# Designing a minibinder against a Nannocystis Roadblock/LC7 protein

The binder covers a mixed surface of helices, loops and a little strand on its target, a Roadblock/LC7 domain-containing protein from Nannocystis. Leucine, valine and alanine side chains give this surface nonpolar patches, while glutamates and arginines supply charges of both signs.

Target sequence: MTHERRQDRSENPWTAGDLYLRAVAQRTGLEHLTLATREGLYLSGTGDKELANRVAAVAPLYVEEPAALRAGLIEELTDGQPMQVWRVTVRNRPFYLIGFGALTDMSEEVQHAFDRIFARPAPRTSN

Starting binder, 64 residues: MKKILKKFLKAFVEYLKEEGFEEFDGEEIEEMMKNQYEIYKSVLKDTISFEEFVKEFKKALKKQ

Backbone model:
């Protein structure tokens, strides 16, 4: 039985976000990137979705209330790799970008690559 | 901790409204809430019960 649901005709912006984050990761050498709201809601990521959802929830706690995190959790999520959190903007809205797996200090390069890639307009499809 | 969850709940309500809240039925919203609660429970040292989480969500929804 076929049921046609009306869908938003817009491209899913967070599917395009996955592609854009892979481009950022490629340019910067990060193994994992996650984009999240400032409150910890997952939006896009380059890796496993269940991991990325936990990483997203960690971001606001890591920045604002690290004592609320389970002891040892960040080390478990990152396999002991350093985790960095960037404050980024997409279309004038603030987000967190979270990454790990890099061996070098590339913080400004990551921010710059993100801004350049996410500033690109998405293709428009109209009917 | 409770303060953090309240901030999340306010933002979650706003997110649902931006995504067309009236297009979700109660079953879909309940599943989303359960999934997000489990994610928060997995990262927090201490958290409230799911029942209290749902209660706080309904309060945030009414205020909006």
């Amino acid at each position: 039985m076929t049921h046609e649901r009306r869908q938003d005709r817009s491209e899913n912006p967070w599917t395009a976000g996955d592609l854009y984050l892979r481009a950022v990761a490629q340019r910067t050498g990060l193994e994992h990137l996650t984009l999240a709201t400032r409150e910890g809601l997952y939006l896009s990521g380059t890796g496993d979705k269940e991991l990325a959802n936990r990483v997203a929830a960690v971001a606001p706690l890591y920045v604002e209330e690290p004592a609320a995190l389970r002891a040892g959790l960040i080390e478990e999520l990152t396999d002991g790799q350093p985790m960095q959190v960037w404050r980024v903007t997409v279309r004038n809205r603030p987000f967190y970008l979270i990454g790990f797996g890099a061996l070098t200090d590339m913080s400004e390069e990551v921010q710059h690559a993100f801004d350049r890639i996410f500033a690109r307009p998405a293709p428009r499809t109209s009917n | 901790m409770k303060k953090i969850l309240k901030k999340f709940l306010k933002a979650f309500v706003e997110y649902l409204k931006e995504e067309g809240f009236e297009e979700f039925d109660g079953e879909e919203i309940e599943e989303m809430m359960k999934n997000q609660y489990e994610i928060y429970k997995s990262v927090l040292k201490d958290t409230i019960s799911f029942e209290e989480f749902v209660k706080e969500f309904k309060k945030a929804l009414k205020k909006q």

At the start, the binder's first helix lies against target Glu39, Leu41, Leu61, Glu64 and Glu65. Its second helix reaches target Arg54, Val58 and Leu73, and the following loop hydrogen-bonds to the target backbone around Ala68. All structures and binding outcomes here are computational predictions, not measurements. Each mutant is built from, and compared with, the best design so far, called the current lead.

## Lys45 to Leu

Binder Lys45, in the loop after the second helix, hydrogen-bonds to the backbone of target Ala67 and pairs its own backbone with that of target Ala68. The bottom line on leucine is improved predicted binding, and this mutant becomes the current lead.

Leu45 keeps the backbone pairing and rests against target Arg70. The binder also shifts: its Phe8 meets target Gly40 and Leu41, while its Tyr40 and Leu44 lose contacts. Removing a positive charge near the target arginine may help, though the shift makes the cause uncertain.

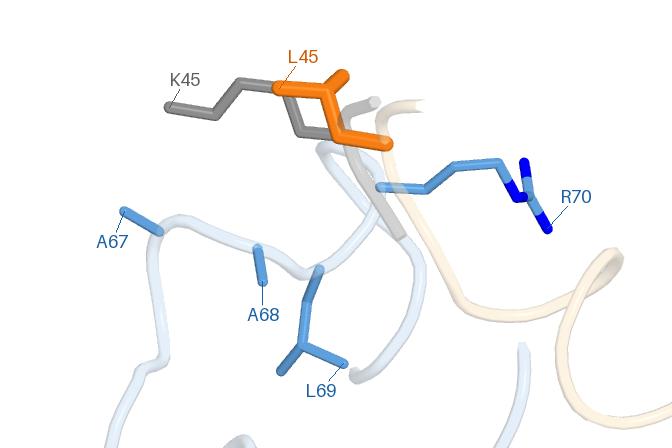
Binder Lys45 to Leu, with the old side chain gray, the new one orange, and target Ala67 through Arg70 blue. The close-ups each come from a single predicted structure, whose polar contacts are dashed; a bond that most other predictions lack is treated as absent in the text.

## Leu45 to Ala

Binder Leu45 touches target Arg70 and bonds to the backbone of target Ala68. For alanine, the computed call is roughly unchanged binding, so the current lead stays.

Ala45 keeps only the backbone bond, which suggests that leucine's packing contributes little.

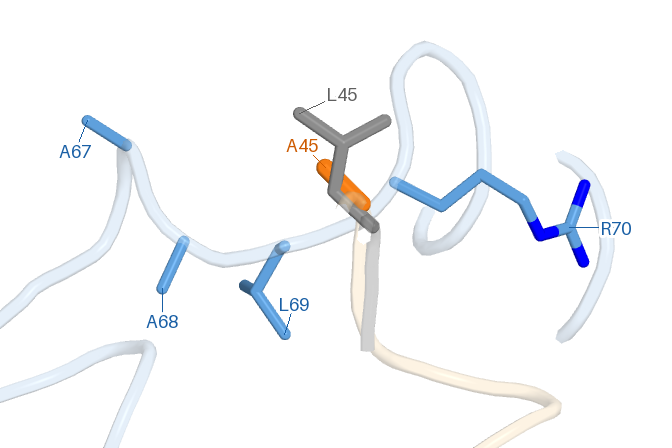
Binder Leu45 to Ala beside target Ala67, Ala68, Leu69 and Arg70.

## Lys3 to Arg, Ala11 to Gly, Tyr15 to Gln and Leu45 to Ala

In the binder's first helix, Lys3 has no lasting contact, Ala11 touches target Glu39, and Tyr15 lies on target Leu41. Binder Leu45 sits against target Arg70. Versus the current lead, this mutant is predicted to be the stronger binder, and all four substitutions carry forward.

Arg3 forms a salt bridge with target Glu64, and Gly11 only grazes the surface. Gln15 stays on target Leu41 and adds a hydrogen bond to the backbone of target Tyr42. Binder Lys7 and Glu14 now lie close to target Glu39. Since Ala45 alone makes little difference, the helix substitutions probably supply the gain, but none is isolated.

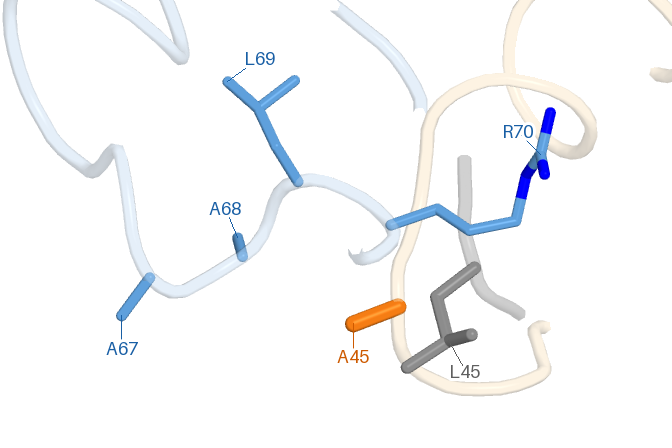
Binder Leu45 to Ala, one substitution in this mutant, with target Ala67 through Arg70.

## Glu19 to Phe

Binder Glu19, late in the first helix, only brushes target Arg6. Carrying phenylalanine there, the binder forms a modelled interaction weaker than that of the current lead.

Phe19 skims target Arg9 and Asn12. Elsewhere, binder Phe8 loses target Gly40, and binder Gln15 loses its bond to target Tyr42. An acid may suit this arginine-rich stretch better than a ring with nowhere to bury itself.

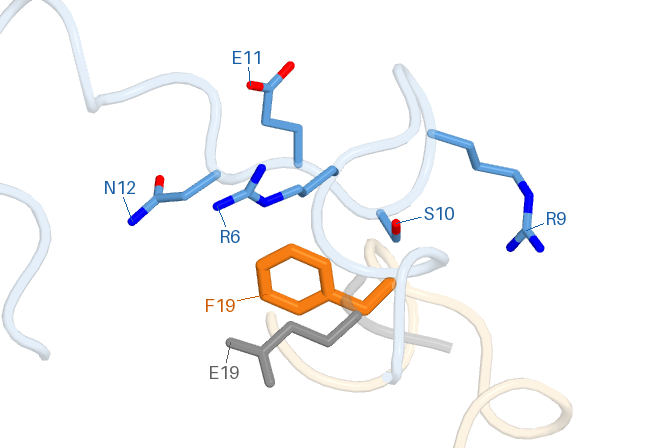
Binder Glu19 to Phe near target Arg6, Arg9 and Asn12.

## Phe8 to Asn

Binder Phe8, in the first helix, covers target Gly40 and Leu41. The predicted effect of asparagine on binding is unfavorable.

Asn8 hydrogen-bonds to the backbone of target Glu39, but the ring's packing is gone, as is the bond from binder Gln15 to target Tyr42. A polar bond that competes with water apparently does not replace the buried aromatic surface.

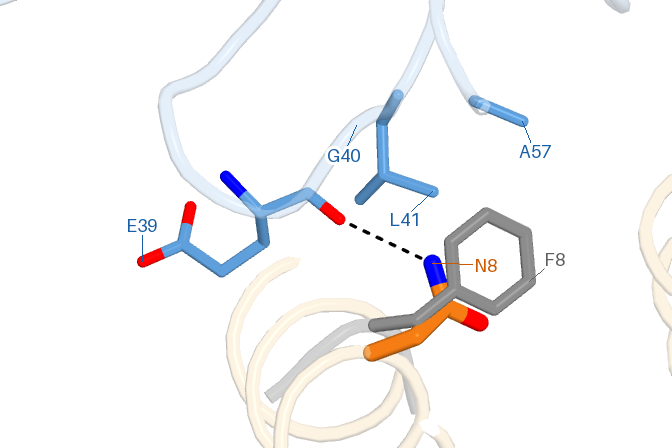
Binder Phe8 to Asn with target Glu39, Gly40, Leu41 and Ala57.

## Phe8 to Glu

The same binder ring over target Gly40 and Leu41 now becomes an acid. In the prediction, this mutant behaves as a severely compromised binder.

Glu8 lies against target Glu39 and Pro60, and the bond to target Tyr42 again disappears. Both replacements sacrifice the ring, but glutamate also puts negative charge beside a target acid, which may explain its larger penalty.

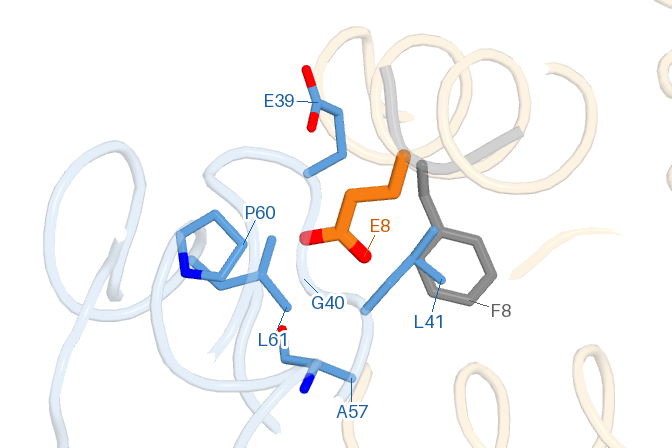
Binder Phe8 to Glu with target Glu39, Gly40, Leu41 and Pro60.

## Val43 to Thr

Binder Val43, in the second helix, nestles among target Arg54, Ala57, Val58 and Leu73, and shares a backbone hydrogen bond with target Arg70. For threonine, the bottom line is poorer predicted binding.

Thr43 keeps all of these contacts except target Arg54. Threonine has nearly valine's shape, so the likely cost is placing a hydroxyl in a largely nonpolar pocket.

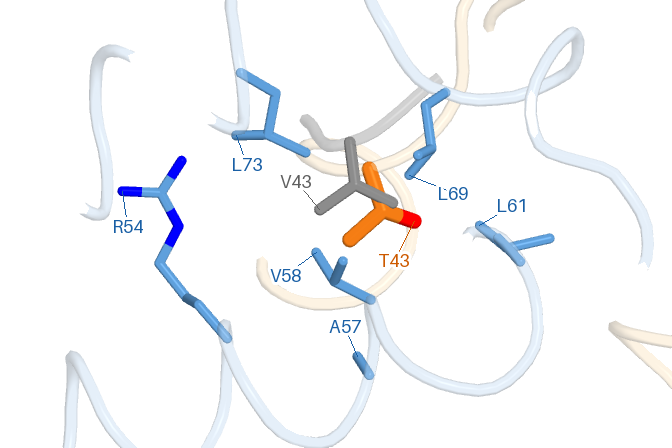
Binder Val43 to Thr among target Arg54, Ala57, Val58 and Leu73.

## Ala45 to Ser

Binder Ala45 holds target Ala68 backbone to backbone. With serine, the computed call is essentially unchanged binding, and alanine stays.

Ser45 adds a hydrogen bond to the same target backbone, and binder Glu28 gains a salt bridge with target Arg6. Such polar contacts may return little more than they cost in displaced water.

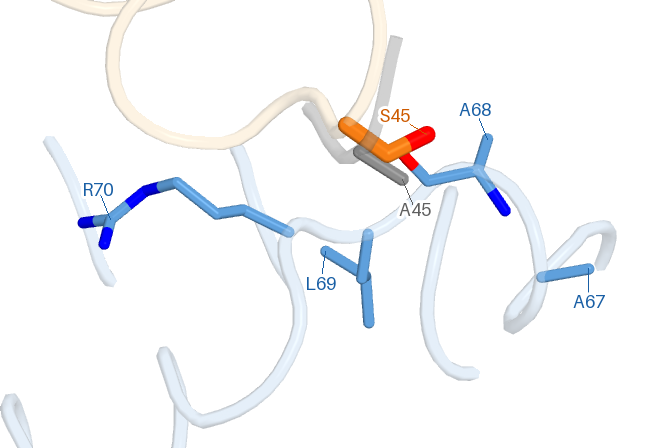
Binder Ala45 to Ser alongside target Ala67 through Arg70.

## Met1 to Lys, Lys7 to Arg and Gln15 to Tyr

Binder Met1 grazes target Glu65 and Ala68, while binder Lys7 touches target Glu39 and pairs with target Glu64. Binder Gln15 contacts target Leu41 and Tyr42. Against the current lead, this mutant is expected to be the weaker binder.

Lys1 remains peripheral, and Arg7 keeps the salt bridge but leaves target Glu39. Tyr15 makes only slight contact with target Leu41 and no bond to target Tyr42. That lost bond is a plausible cause, though this mutant cannot separate the substitutions.

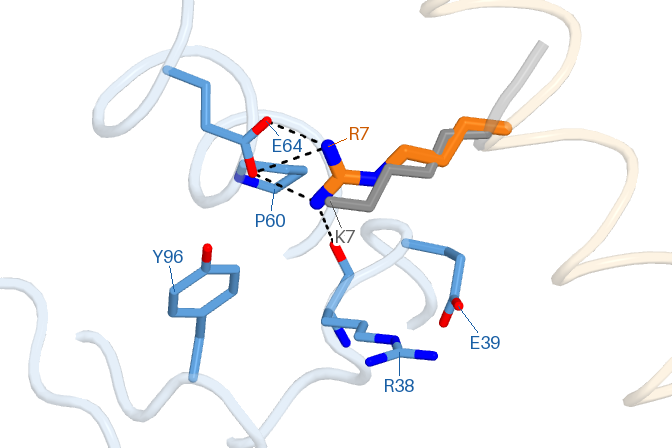
Binder Lys7 to Arg with target Arg38, Glu39, Pro60, Glu64 and Tyr96.

## Met1 to Glu, Glu14 to Pro and Glu19 to Gly

Binder Met1 and Glu19 make only glancing contacts, and binder Glu14 sits near the like charge of target Glu39. With these substitutions, the modelled interaction is far weaker than that of the current lead.

The binder cannot be placed reliably, so no contacts explain the result. Proline lacks the backbone NH that a helix needs and glycine adds flexibility, so together they may destabilize the first helix.

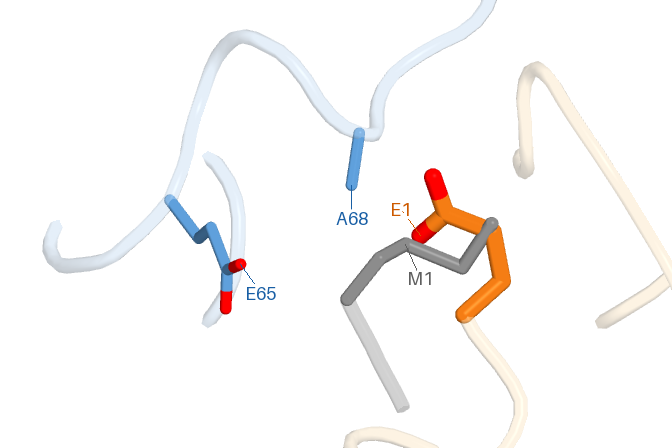
Binder Met1 to Glu with target Glu65 and Ala68.

## Met1 to Asn, Gly11 to Trp, Glu23 to Gln and Val43 to Ile

Binder Met1 skims target Glu65 and Ala68, binder Gly11 skims target Glu39 and Leu41, and binder Glu23, in a loop, just reaches target His3. Binder Val43 occupies the pocket by target Val58. The predicted effect on binding is strongly unfavorable.

Asn1 and Gln23 make little or no contact. Trp11 presses on target Glu39 and Leu41 and hydrogen-bonds to the former, while Ile43 trades target Arg54 for Leu69. Binder Lys7 loses target Glu39, and binder Phe8 loses target Gly40. Added bulk may disturb a close fit, but no single substitution can be blamed.

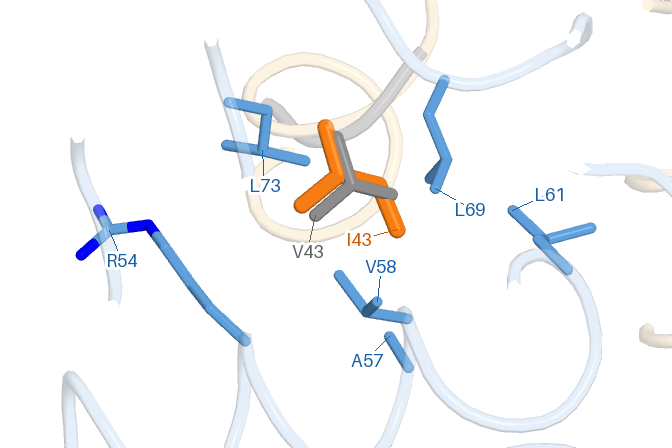
Binder Val43 to Ile among target Arg54, Ala57, Val58, Leu69 and Leu73.

## Lys7 to Arg

Binder Lys7 rests on target Glu39 and forms a salt bridge with target Glu64. With arginine as its only change, the mutant behaves as an improved binder in the prediction and becomes the current lead.

Arg7 has the same partners, so the contacts alone do not explain the gain; its broad guanidinium group may engage the acid better. The earlier loss with Arg7 therefore probably traces to the accompanying Lys1, Tyr15 or both.

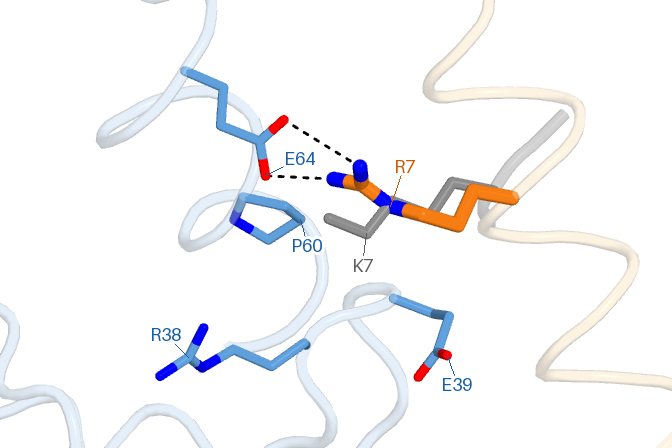
Binder Lys7 to Arg facing target Arg38, Glu39, Pro60 and Glu64.

## Gln36 to Lys

Binder Gln36, in the second helix, lightly touches target Leu41. The bottom line on lysine is that predicted binding is about the same, so glutamine stays.

Lys36 makes fuller contact with that leucine, but the extra packing evidently adds little.

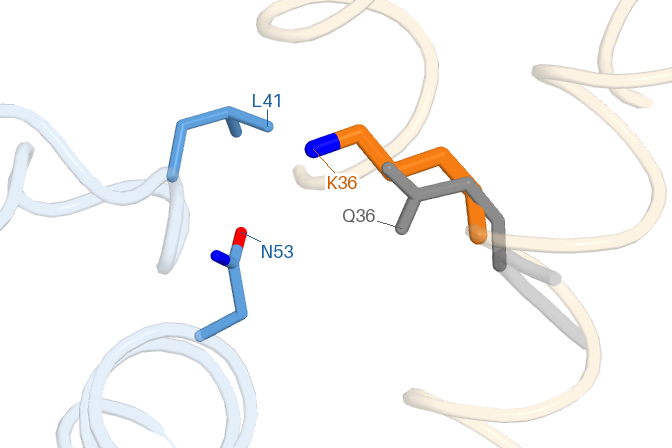
Binder Gln36 to Lys near target Leu41 and Asn53.

## Lys2 to Thr

Binder Lys2 begins the first helix and has no persistent target partner. The computed call for threonine is much the same binding, and the current lead is kept.

Thr2 also finds no partner, which fits a position outside the interface.

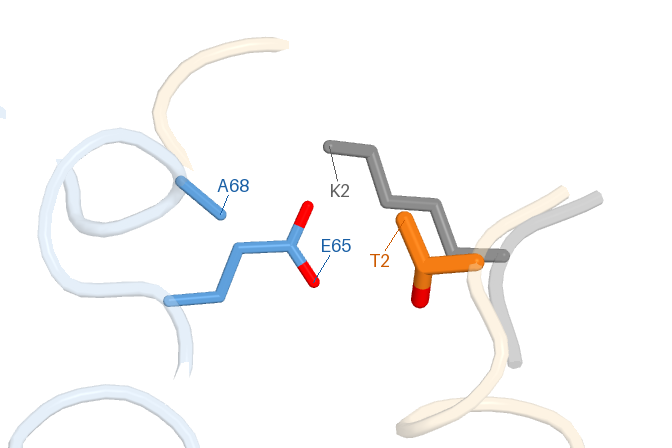
Binder Lys2 to Thr with target Glu65 and Ala68.

## Ile4 to Tyr, Gln15 to Tyr and Val43 to Trp

Binder Ile4 lies on target Leu61 and Glu65, binder Gln15 bonds to target Tyr42, and binder Val43 sits against target Val58 and Leu73. Versus the current lead, this mutant is predicted to be much the weaker binder.

No dependable bound arrangement emerges. Each substitution adds a large ring, so crowding is a reasonable guess, perhaps where tryptophan enters a pocket that fits valine.

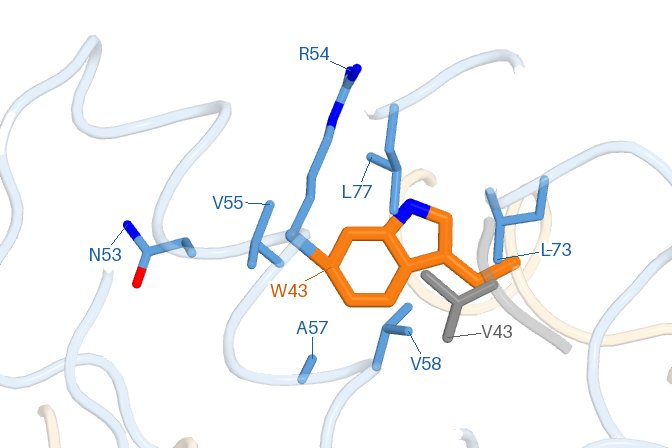
Binder Val43 to Trp with target Arg54, Ala57, Val58 and Leu73.

## Lys2 to His, Ser42 to Ala and Leu44 to Trp

Binder Lys2 is free of the target, and binder Ser42, in the second helix, bonds through its backbone to target Arg70. Binder Leu44, in the loop, brushes target Leu61 and Ala68 through Arg70. Carrying these substitutions, the binder has a far weaker modelled interaction than the current lead.

Its placement is too uncertain to read contacts from. Since alanine can still make a backbone bond and position 2 tolerates threonine, bulky Trp44 is a likely but unproven cause.

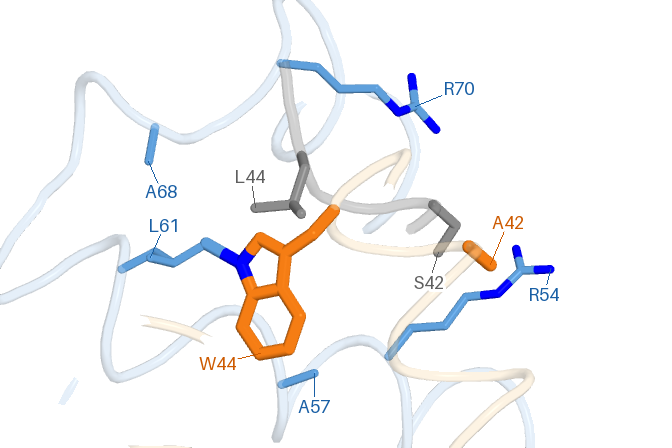
Binder Leu44 to Trp and Ser42 to Ala with target Arg54, Leu61, Ala68 and Arg70.

## Lys2 to Glu, Gln15 to Arg and Tyr40 to Leu

Binder Lys2 has no regular partner, binder Gln15 bonds to the backbone of target Tyr42, and binder Tyr40, in the second helix, grazes target Leu61. The predicted effect on binding is favorable, and this mutant becomes the current lead.

Arg15 preserves the backbone bond, while Glu2 and Leu40 make no lasting contact. Binder Arg7 reaches target Pro60, and salt bridges form from binder Lys10 to target Glu39 and from binder Glu18 to target Arg93. Binder Arg3 loses target Glu64, and binder Ile39 loses target Arg54. The gain may reflect a better-seated first helix, with no one substitution earning the credit.

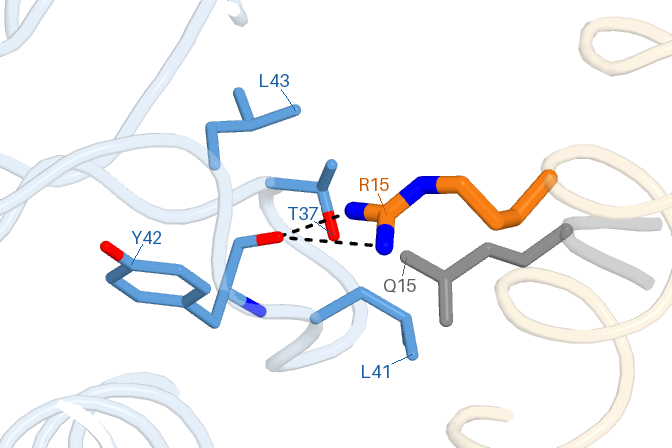
Binder Gln15 to Arg beside target Thr37, Leu41, Tyr42 and Leu43.

## Arg7 to Ala, Arg15 to Ala, Glu22 to Phe and Leu44 to Val

Binder Arg7 touches target Glu39 and Pro60 and pairs with target Glu64 and Glu65, while binder Arg15 bonds to target Tyr42. In the binder's loops, Glu22 has no stable contact and Leu44 only light ones. In the prediction, this mutant behaves as a badly compromised binder and is not kept.

No reliable complex is obtained. Alanine cannot reproduce either arginine's polar contacts, which probably matters, although the loop substitutions may contribute.

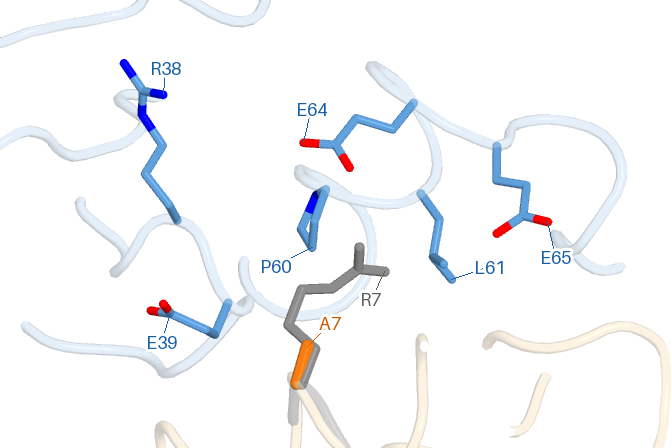
Binder Arg7 to Ala with target Glu39, Pro60, Glu64 and Glu65.

## The resulting design and what the target wants

The best design is the lead formed by Lys2 to Glu, Gln15 to Arg and Tyr40 to Leu, which also inherits Arg3, Arg7, Gly11 and Ala45. Its interface is modelled with confidence, and it is predicted to bind far better than the start.

Final binder: MERILKRFLKGFVERLKEEGFEEFDGEEIEEMMKNQYEILKSVLADTISFEEFVKEFKKALKKQ

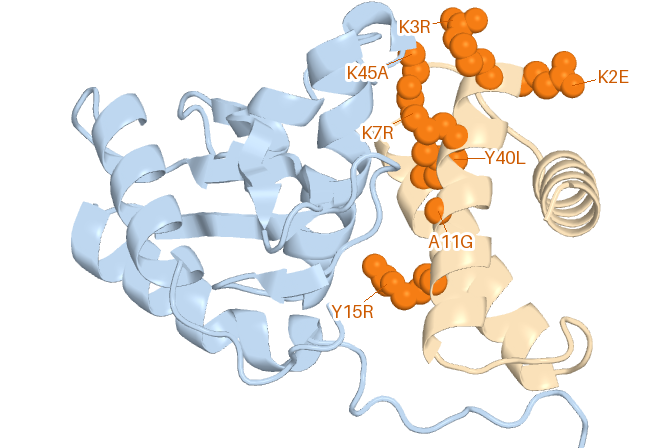
The whole final complex, with the target pale blue, the binder pale orange, and side chains that differ from the start as orange spheres.

The predictions favor nonpolar anchors on both binder helices: phenylalanine at position 8 against target Leu41, and a compact valine at position 43 against target Val58 and Leu73. Binder Ile4 adds packing on target Leu61, though it is never varied alone. At binder position 7, facing target Glu64 and Glu65, arginine is preferred to lysine. At position 15, the favored designs carry glutamine or arginine bonded to the backbone of target Tyr42, although that evidence comes from combined substitutions.

Binder positions 42, 43 and 45 hold target Arg70 and Ala68 through backbone hydrogen bonds. At position 45, leucine is favored over lysine, and alanine or serine does about as well.

The predictions disfavor polar replacements for either anchor, especially an acid beside target Glu39, as well as phenylalanine at binder position 19. More tentatively, they argue against proline within the first helix, removing the arginines at positions 7 and 15, and tryptophan at positions 11, 43 or 44.